Mutating a minibinder against a Methylomonas PepSY-like protein

The target is a beta-lactamase-inhibitor-like PepSY-like domain-containing protein from Methylomonas.

Target sequence: MHQLVAPLIVAALTMWITNTSATETITVPDKVRTNVLKRHPQAEELKATGNEVHFKNPLLAISYKTVEGDTKMELFRNNGALFTNKMALEAPSEGLPPELKKALTEQFPGGQIKKAELIVNPNGIGEEYEIHVDVGGTLWHVAGTDNGEITEKIKD

Starting binder: MTKYFIRIYLERENDDEIYLYLRIRAVDEDGDEDEIYMRLRIYDKKDFEMKLKYVLEFVKDFVI

Folding the sequences together gives this model.
């Protein structure tokens, strides 16, 4: 109860406090903009959606629309290099790993999964799922692993 | 000129575990090498299709 809870709470609060500066407009760095536009010259609505931490890497989250109308979500390193993608699951509740589904059912009884995104760790181990769970009208933002460990819970 | 060597393959490691691997090796003109890999667990056919899409999108975004 004492040690494990305290580190998680401090880490979550620190990340949340850092990311609450998102009321300020986050400027898309020139290297990131150049990288996106080289791959997608007609990309629209390119914006930074926030600072995030995945697999212990501080990352800048980017969103844009392709000419095909797809929304792309990408994670960039501080040096402007693409780290990995975020991919929305078309069937959020069906596409989650079995152990993660079980953990979500146990922690959010009666909850409905509204959204899920996959993030894969390059040059490392792990898959991370970012999940929006609606519990009686209250939205929760949850991060979990393919092994069923819930690593973050934030009430909207 | 940078050369890219790309492998995408499945590996069954035991009765219940199938993994999808991506390996990209980049070799520049000076012979310097860099590698990126991904390892994704596959639970069924729909999961495979989704994760293969992830891997292919990453290859396109990283190489092209």

All structures and binding effects here are computed, not measured.

Carrying Tyr43 to Arg, the first candidate is predicted to attach about as firmly as the starting binder. This loop residue rests on the target's Pro97 and Pro98 either way. Arginine adds a salt bridge to target Asp146, but exposed ion pairs often gain little over contact with water. Tyr43 stays.

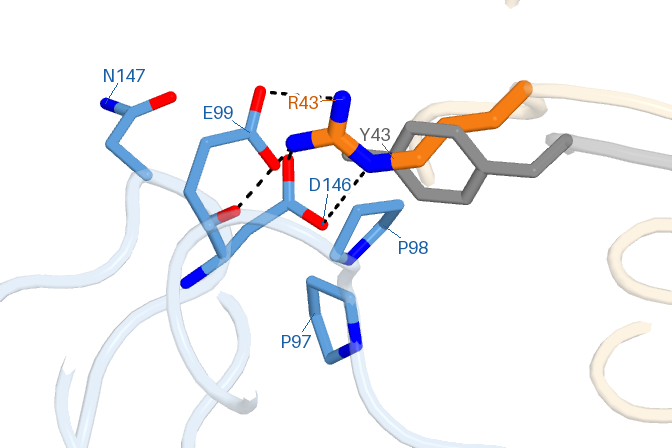
Tyr43 to Arg near target Pro97, Pro98 and Asp146, with the old side chain gray, the new one orange and target residues blue. The close-ups each come from a single predicted structure, whose polar contacts are dashed; the description keeps to bonds found in a majority of the models.

Introducing Arg39 to Phe, Tyr43 to Leu and Phe58 to Leu together lowers predicted binding. Phe39 finds the target's Ile125, Leu43 keeps the proline contacts, and Leu58 still meets target Thr84. The binder's third strand also rearranges its hydrogen bonds along target residues 122 to 124. Smaller side chains may pack less fully, but no single mutation can be blamed, and the set is dropped.

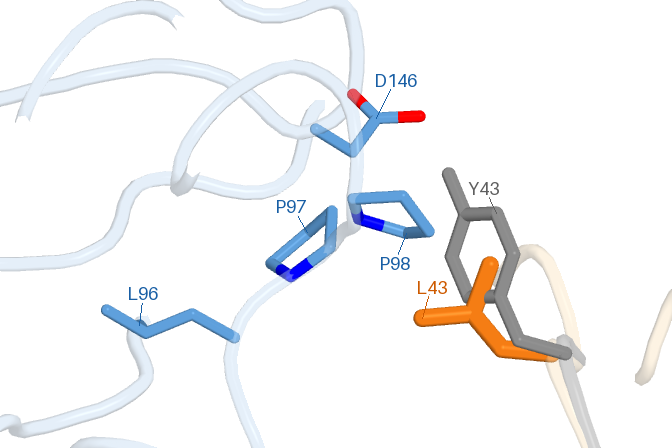
Tyr43 to Leu beside target Pro97 and Pro98.

Given Met38 to Phe, Tyr43 to Met and Asp61 to Lys, the model expects essentially unaltered binding. Phe38 adds contact with target Asn121, while Met43 loses target Pro98. On the binder's helix, Lys61 trades salt bridges with the target's Arg39 and Lys72 for one with Glu74. Gains and losses may cancel, and none of these mutations is kept.

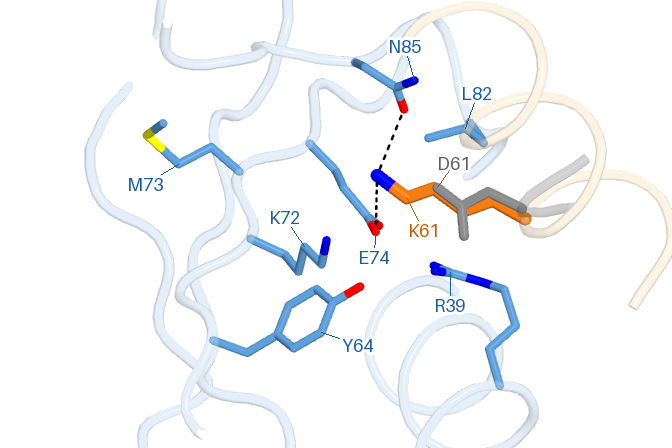
Asp61 to Lys among target Arg39, Lys72, Glu74 and Asn85.

In the Tyr54 to Phe variant, predicted recognition is poorer than in the best design so far. From the helix, tyrosine packs against the target's Asn85, Met87 and Leu118 through Val120, and hydrogen-bonds to Thr84 and the backbone of Asn85 and Val120. Phenylalanine keeps most of the packing but loses those bonds, suggesting that the hydroxyl matters. Tyr54 stays.

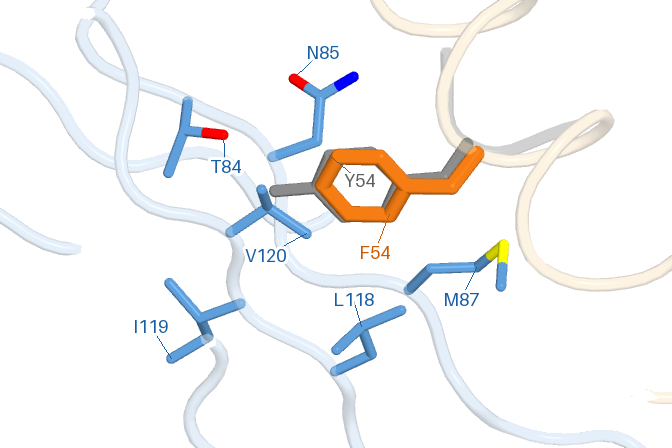
Tyr54 to Phe amid target Thr84, Asn85, Met87 and Val120.

The Arg39 to Phe form of the binder is expected to grip about as tightly. On the third strand, arginine only grazes target Glu127, whereas phenylalanine lies against Ile125, apparently to little benefit. It is not kept, but by itself it does not account for the earlier triple mutant's decline.

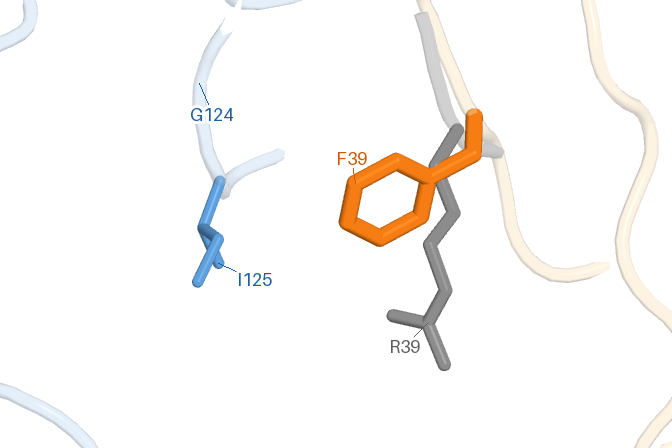
Binder Arg39 to Phe beside target Gly124 and Ile125.

Carrying Ile64 to Gln, the binder is predicted to attach more firmly. Its last residue goes from brushing the target's Arg39 to packing against it. A polar amide plausibly suits this charged neighborhood better than a branched hydrocarbon. This becomes the best design so far.

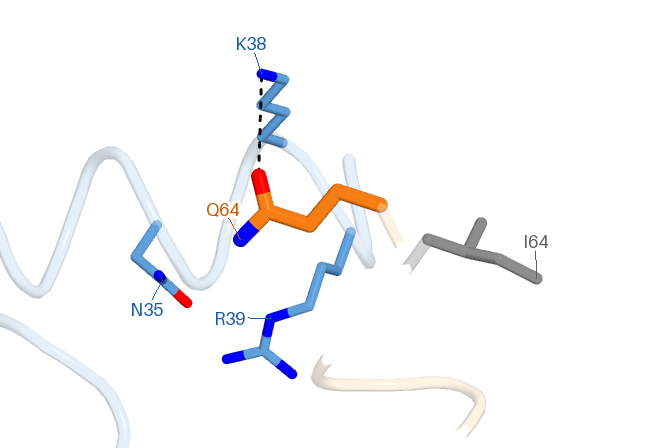
Ile64 to Gln near target Lys38 and Arg39.

Introducing Glu57 to Val leaves predicted binding about intact. The helix gives up a salt bridge to target Lys72, and binder Asp61 loses its hydrogen bond to target Asn85. Valine hardly reaches either residue, so those interactions seem to be worth little on balance. Glu57 stays.

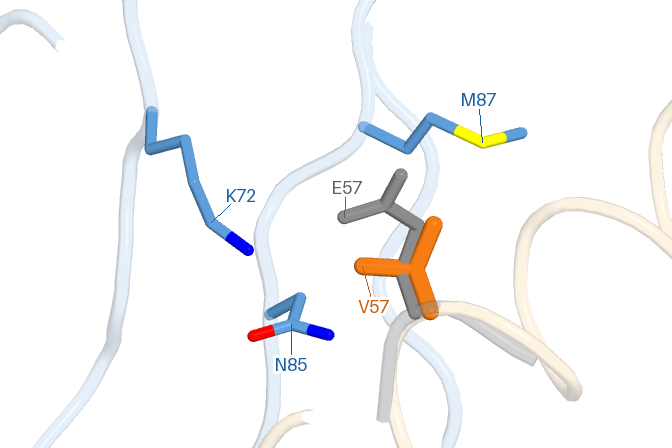
Glu57 to Val near target Lys72 and Asn85.

Given Asp61 to Ala, the model expects improved binding. Aspartate pairs with the target's Arg39 and Lys72, but also sits near the like-charged Glu74. Alanine still packs on that arginine and hydrogen-bonds to it through the backbone. Perhaps repulsion and the cost of stripping water from a charge outweigh the salt bridges. Ala61 joins Gln64 in the best design so far.

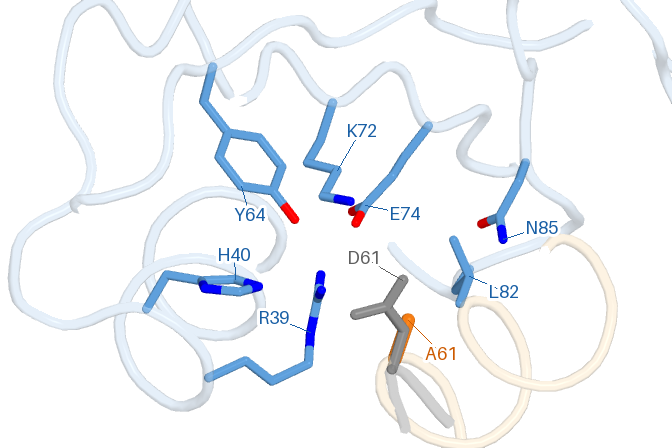
Asp61 to Ala near target Arg39, Lys72 and Glu74.

In the Tyr54 to Leu variant, predicted recognition is far poorer than in the best design so far. Leucine retains only the target's Met87 and Leu118, losing the hydrogen bonds and the packing on Asn85, Ile119 and Val120. Taken with the milder phenylalanine result, this suggests that both ring and hydroxyl contribute. The mutation is dropped.

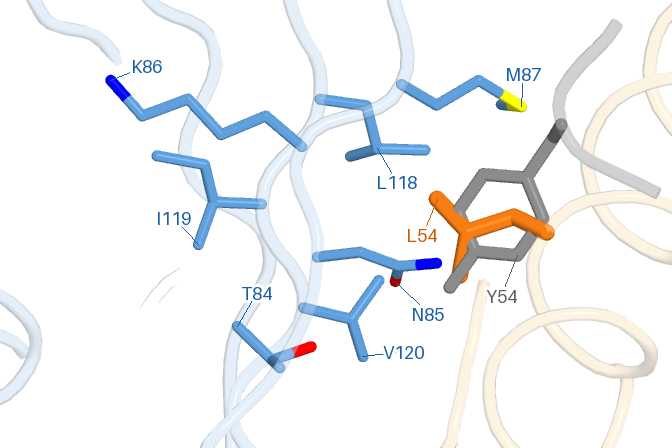
Tyr54 to Leu among target Asn85, Met87, Leu118 and Val120.

The Arg39 to Lys form of the binder is expected to hold on about as tightly. Both side chains are positive and make only glancing contact with target Glu127, so the interface hardly changes. Arginine stays.

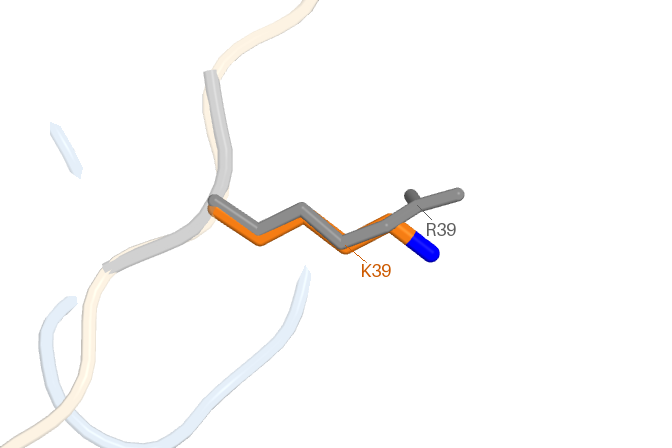
Binder Arg39 to Lys, with no target residue close enough to draw.

Carrying Glu35 to Ser, Lys51 to Arg and Gln64 to Leu, the binder is predicted to attach less firmly. Position 35 loses its backbone hydrogen bond to target Asn123. Arg51 preserves lysine's contacts with the target's Leu118, Glu127 and Tyr129 and adds a hydrogen bond to the Gly95 backbone. Leu64 gains a backbone bond to target Lys38 but makes the terminus hydrophobic again. The cause cannot be isolated, and the set is dropped.

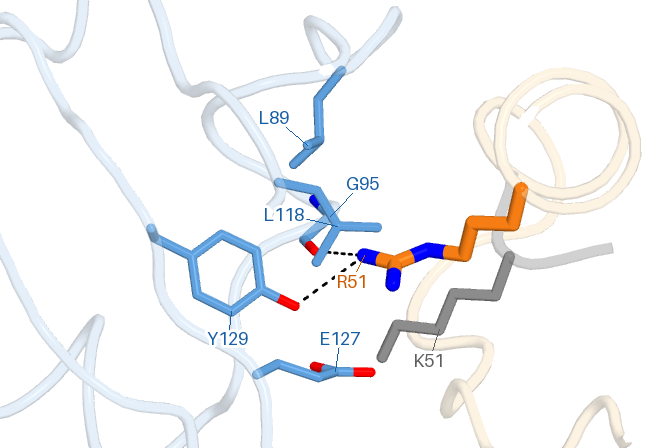
Lys51 to Arg among target Gly95, Leu118, Glu127 and Tyr129.

Introducing Leu40 to Tyr sharply lowers predicted binding. This strand leucine packs on target Val120. Tyrosine also reaches Leu118, but binder Lys51 loses both its own packing there and its salt bridge to target Glu127. The larger ring probably crowds out its neighbor. Leu40 stays.

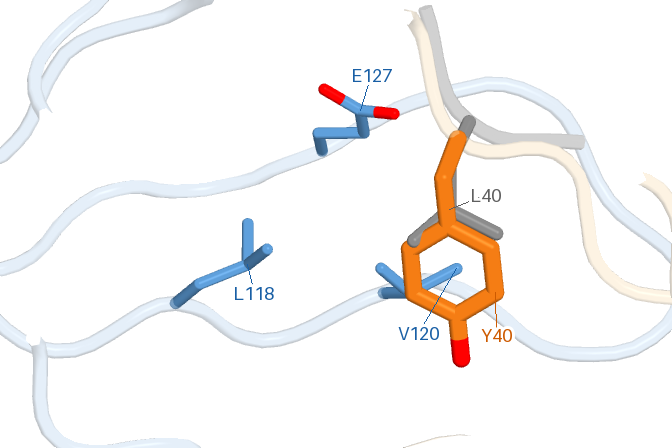
Leu40 to Tyr beside target Leu118, Val120 and Glu127.

Given Tyr37 to Phe, Met38 to Tyr and Leu40 to Ile, the model expects greatly diminished binding. Phe37 lacks tyrosine's hydrogen bond to the target's Gly124 backbone, Tyr38 adds contacts with Thr84 and Asn121, and Ile40 still meets Val120. Binder Arg41 loses its backbone bond to target Glu127. The strand may sit less well, though no one mutation is shown to be responsible. None is kept.

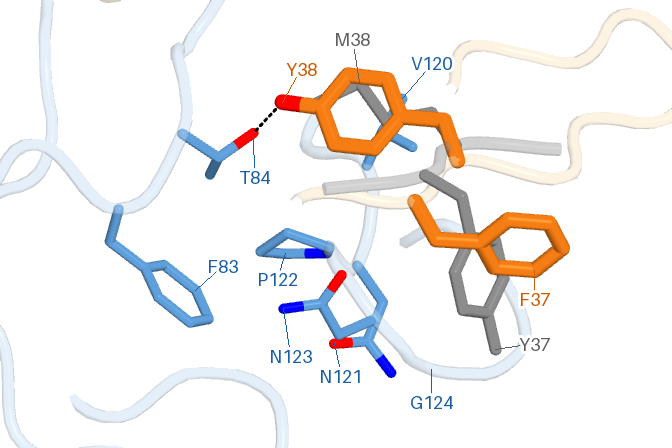
Tyr37 to Phe and Met38 to Tyr near target Thr84 and Val120 through Gly124.

In the Glu11 to Lys variant, predicted recognition roughly equals that of the best design so far. This position on the binder's first strand has no lasting target contact with either charge, which likely explains the indifference. Glu11 stays.

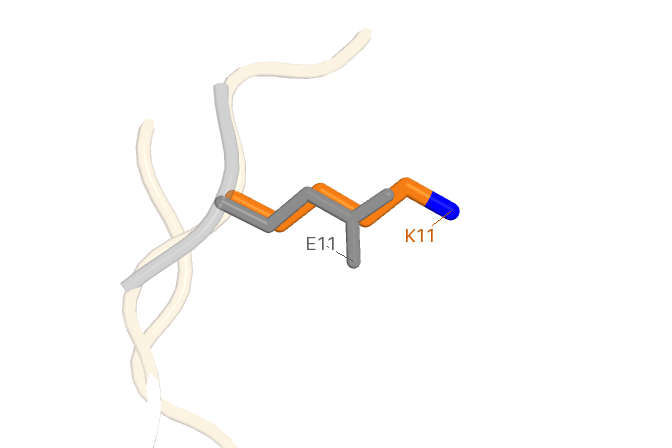
Glu11 to Lys, with no target residue near enough to show.

The Arg41 to Lys form is expected to grip about as tightly. This strand position bonds to target Glu127 through its own backbone, which lysine supplies equally well. Arg41 stays.

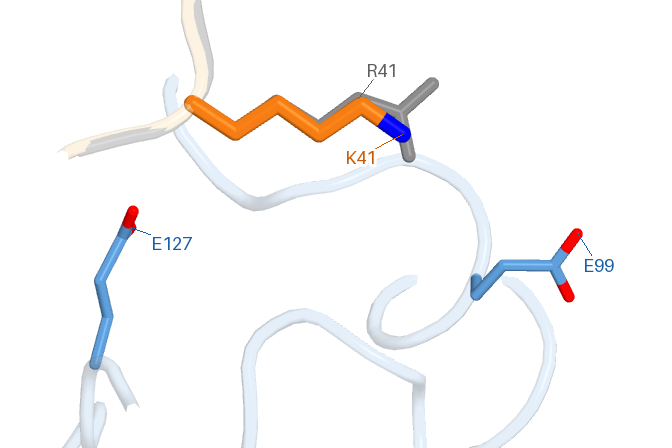
Arg41 to Lys near target Glu99 and Glu127.

Carrying Glu57 to Asp, the binder is predicted to attach with similar firmness. The shorter acid keeps the salt bridge to target Lys72, although binder Lys53 now lies near that same positive charge. As with valine, position 57 looks tolerant, and the mutation is not kept.

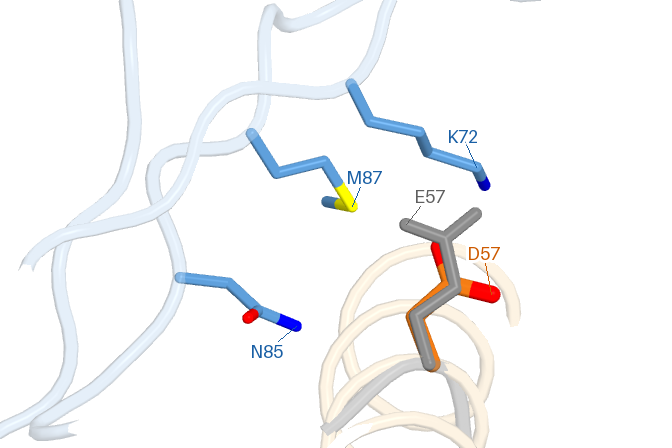
Glu57 to Asp near target Lys72, Asn85 and Met87.

Introducing Ile36 to Ser, Met50 to Phe and Lys60 to Glu raises predicted binding. Ser36 hydrogen-bonds to the target's Pro122 backbone, which isoleucine only brushed, and binder Tyr37 now pairs backbone to backbone along Pro122 through Gly124. On the helix, Phe50 extends methionine's contact with target Met87 and Leu89 to Ala88 and Leu118, plausibly covering this hydrophobic patch better. Glu60, like the lysine, scarcely meets target Arg39, though its charge is now complementary. The credit is shared, and all three enter the best design so far.

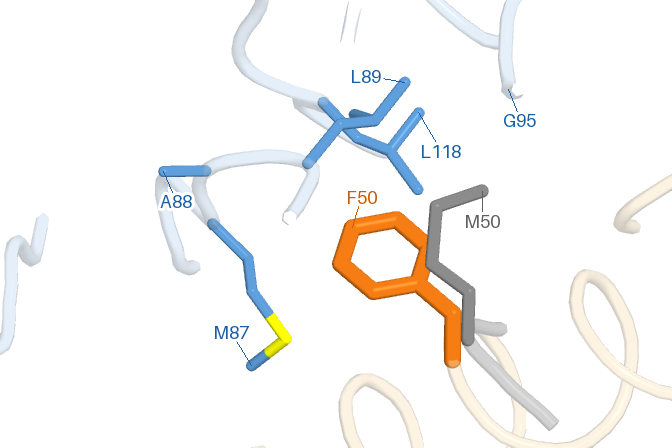
Met50 to Phe against target Met87, Ala88, Leu89 and Leu118.

Given Tyr43 to Ser, the model expects little change in binding. Serine gives up nearly all the packing on target Pro97 and Pro98, while binder Arg41 picks up bonds to target Glu99 and the Asp146 backbone. Either these compensate or the proline contact matters little. Tyr43 stays.

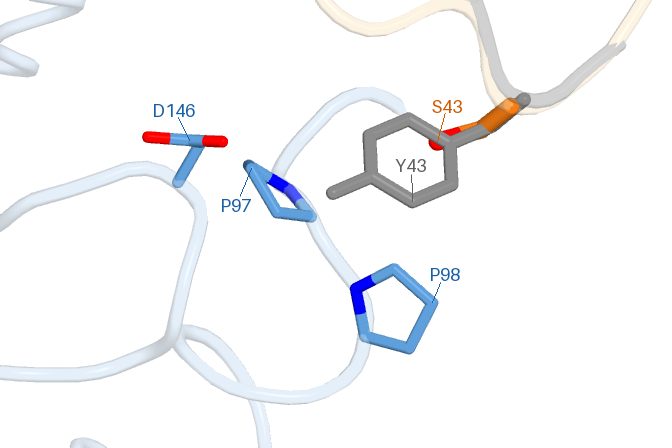
Tyr43 to Ser near target Pro97, Pro98 and Asp146.

The best design overall carries Ile36 to Ser, Met50 to Phe, Lys60 to Glu, Asp61 to Ala and Ile64 to Gln. It is predicted to bind far better than the starting binder, with a confidently modelled interface.

Final binder: MTKYFIRIYLERENDDEIYLYLRIRAVDEDGDEDESYMRLRIYDKKDFEFKLKYVLEFVEAFVQ

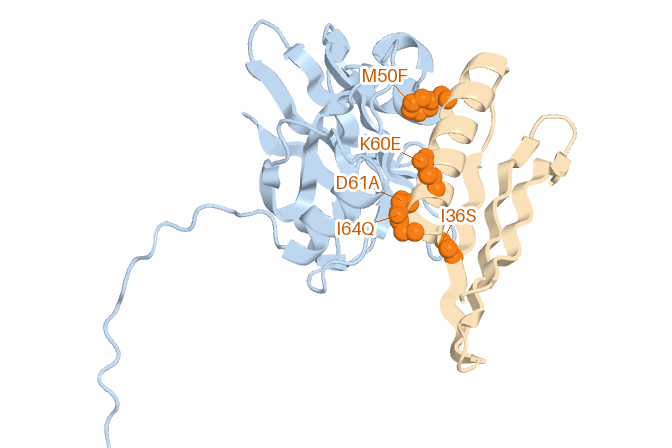
The final complex, with the target pale blue, the binder pale orange and the side chains that differ from the start as orange spheres.

For this target, the predictions favor a binder that pairs a strand with target Pro122 through Gly124 and lays a helix over the surface around Met87, Leu118 and Val120. The clearest preferences are tyrosine at binder position 54, for its ring and hydroxyl, and a compact hydrophobic residue like leucine at 40, leaving Lys51 room to reach target Glu127. Tyr37 and Met38 are sensible to retain, and Ser36, Phe50 and Glu60 are supported as a set. Near the target's Arg39, the model prefers small, neutral alanine at 61 and polar glutamine at 64.

Binder positions 11, 39, 41, 43 and 57 tolerate the single substitutions tried. The predictions argue against trimming Tyr54, putting a bulky ring at 40, or assuming that a salt bridge will strengthen binding.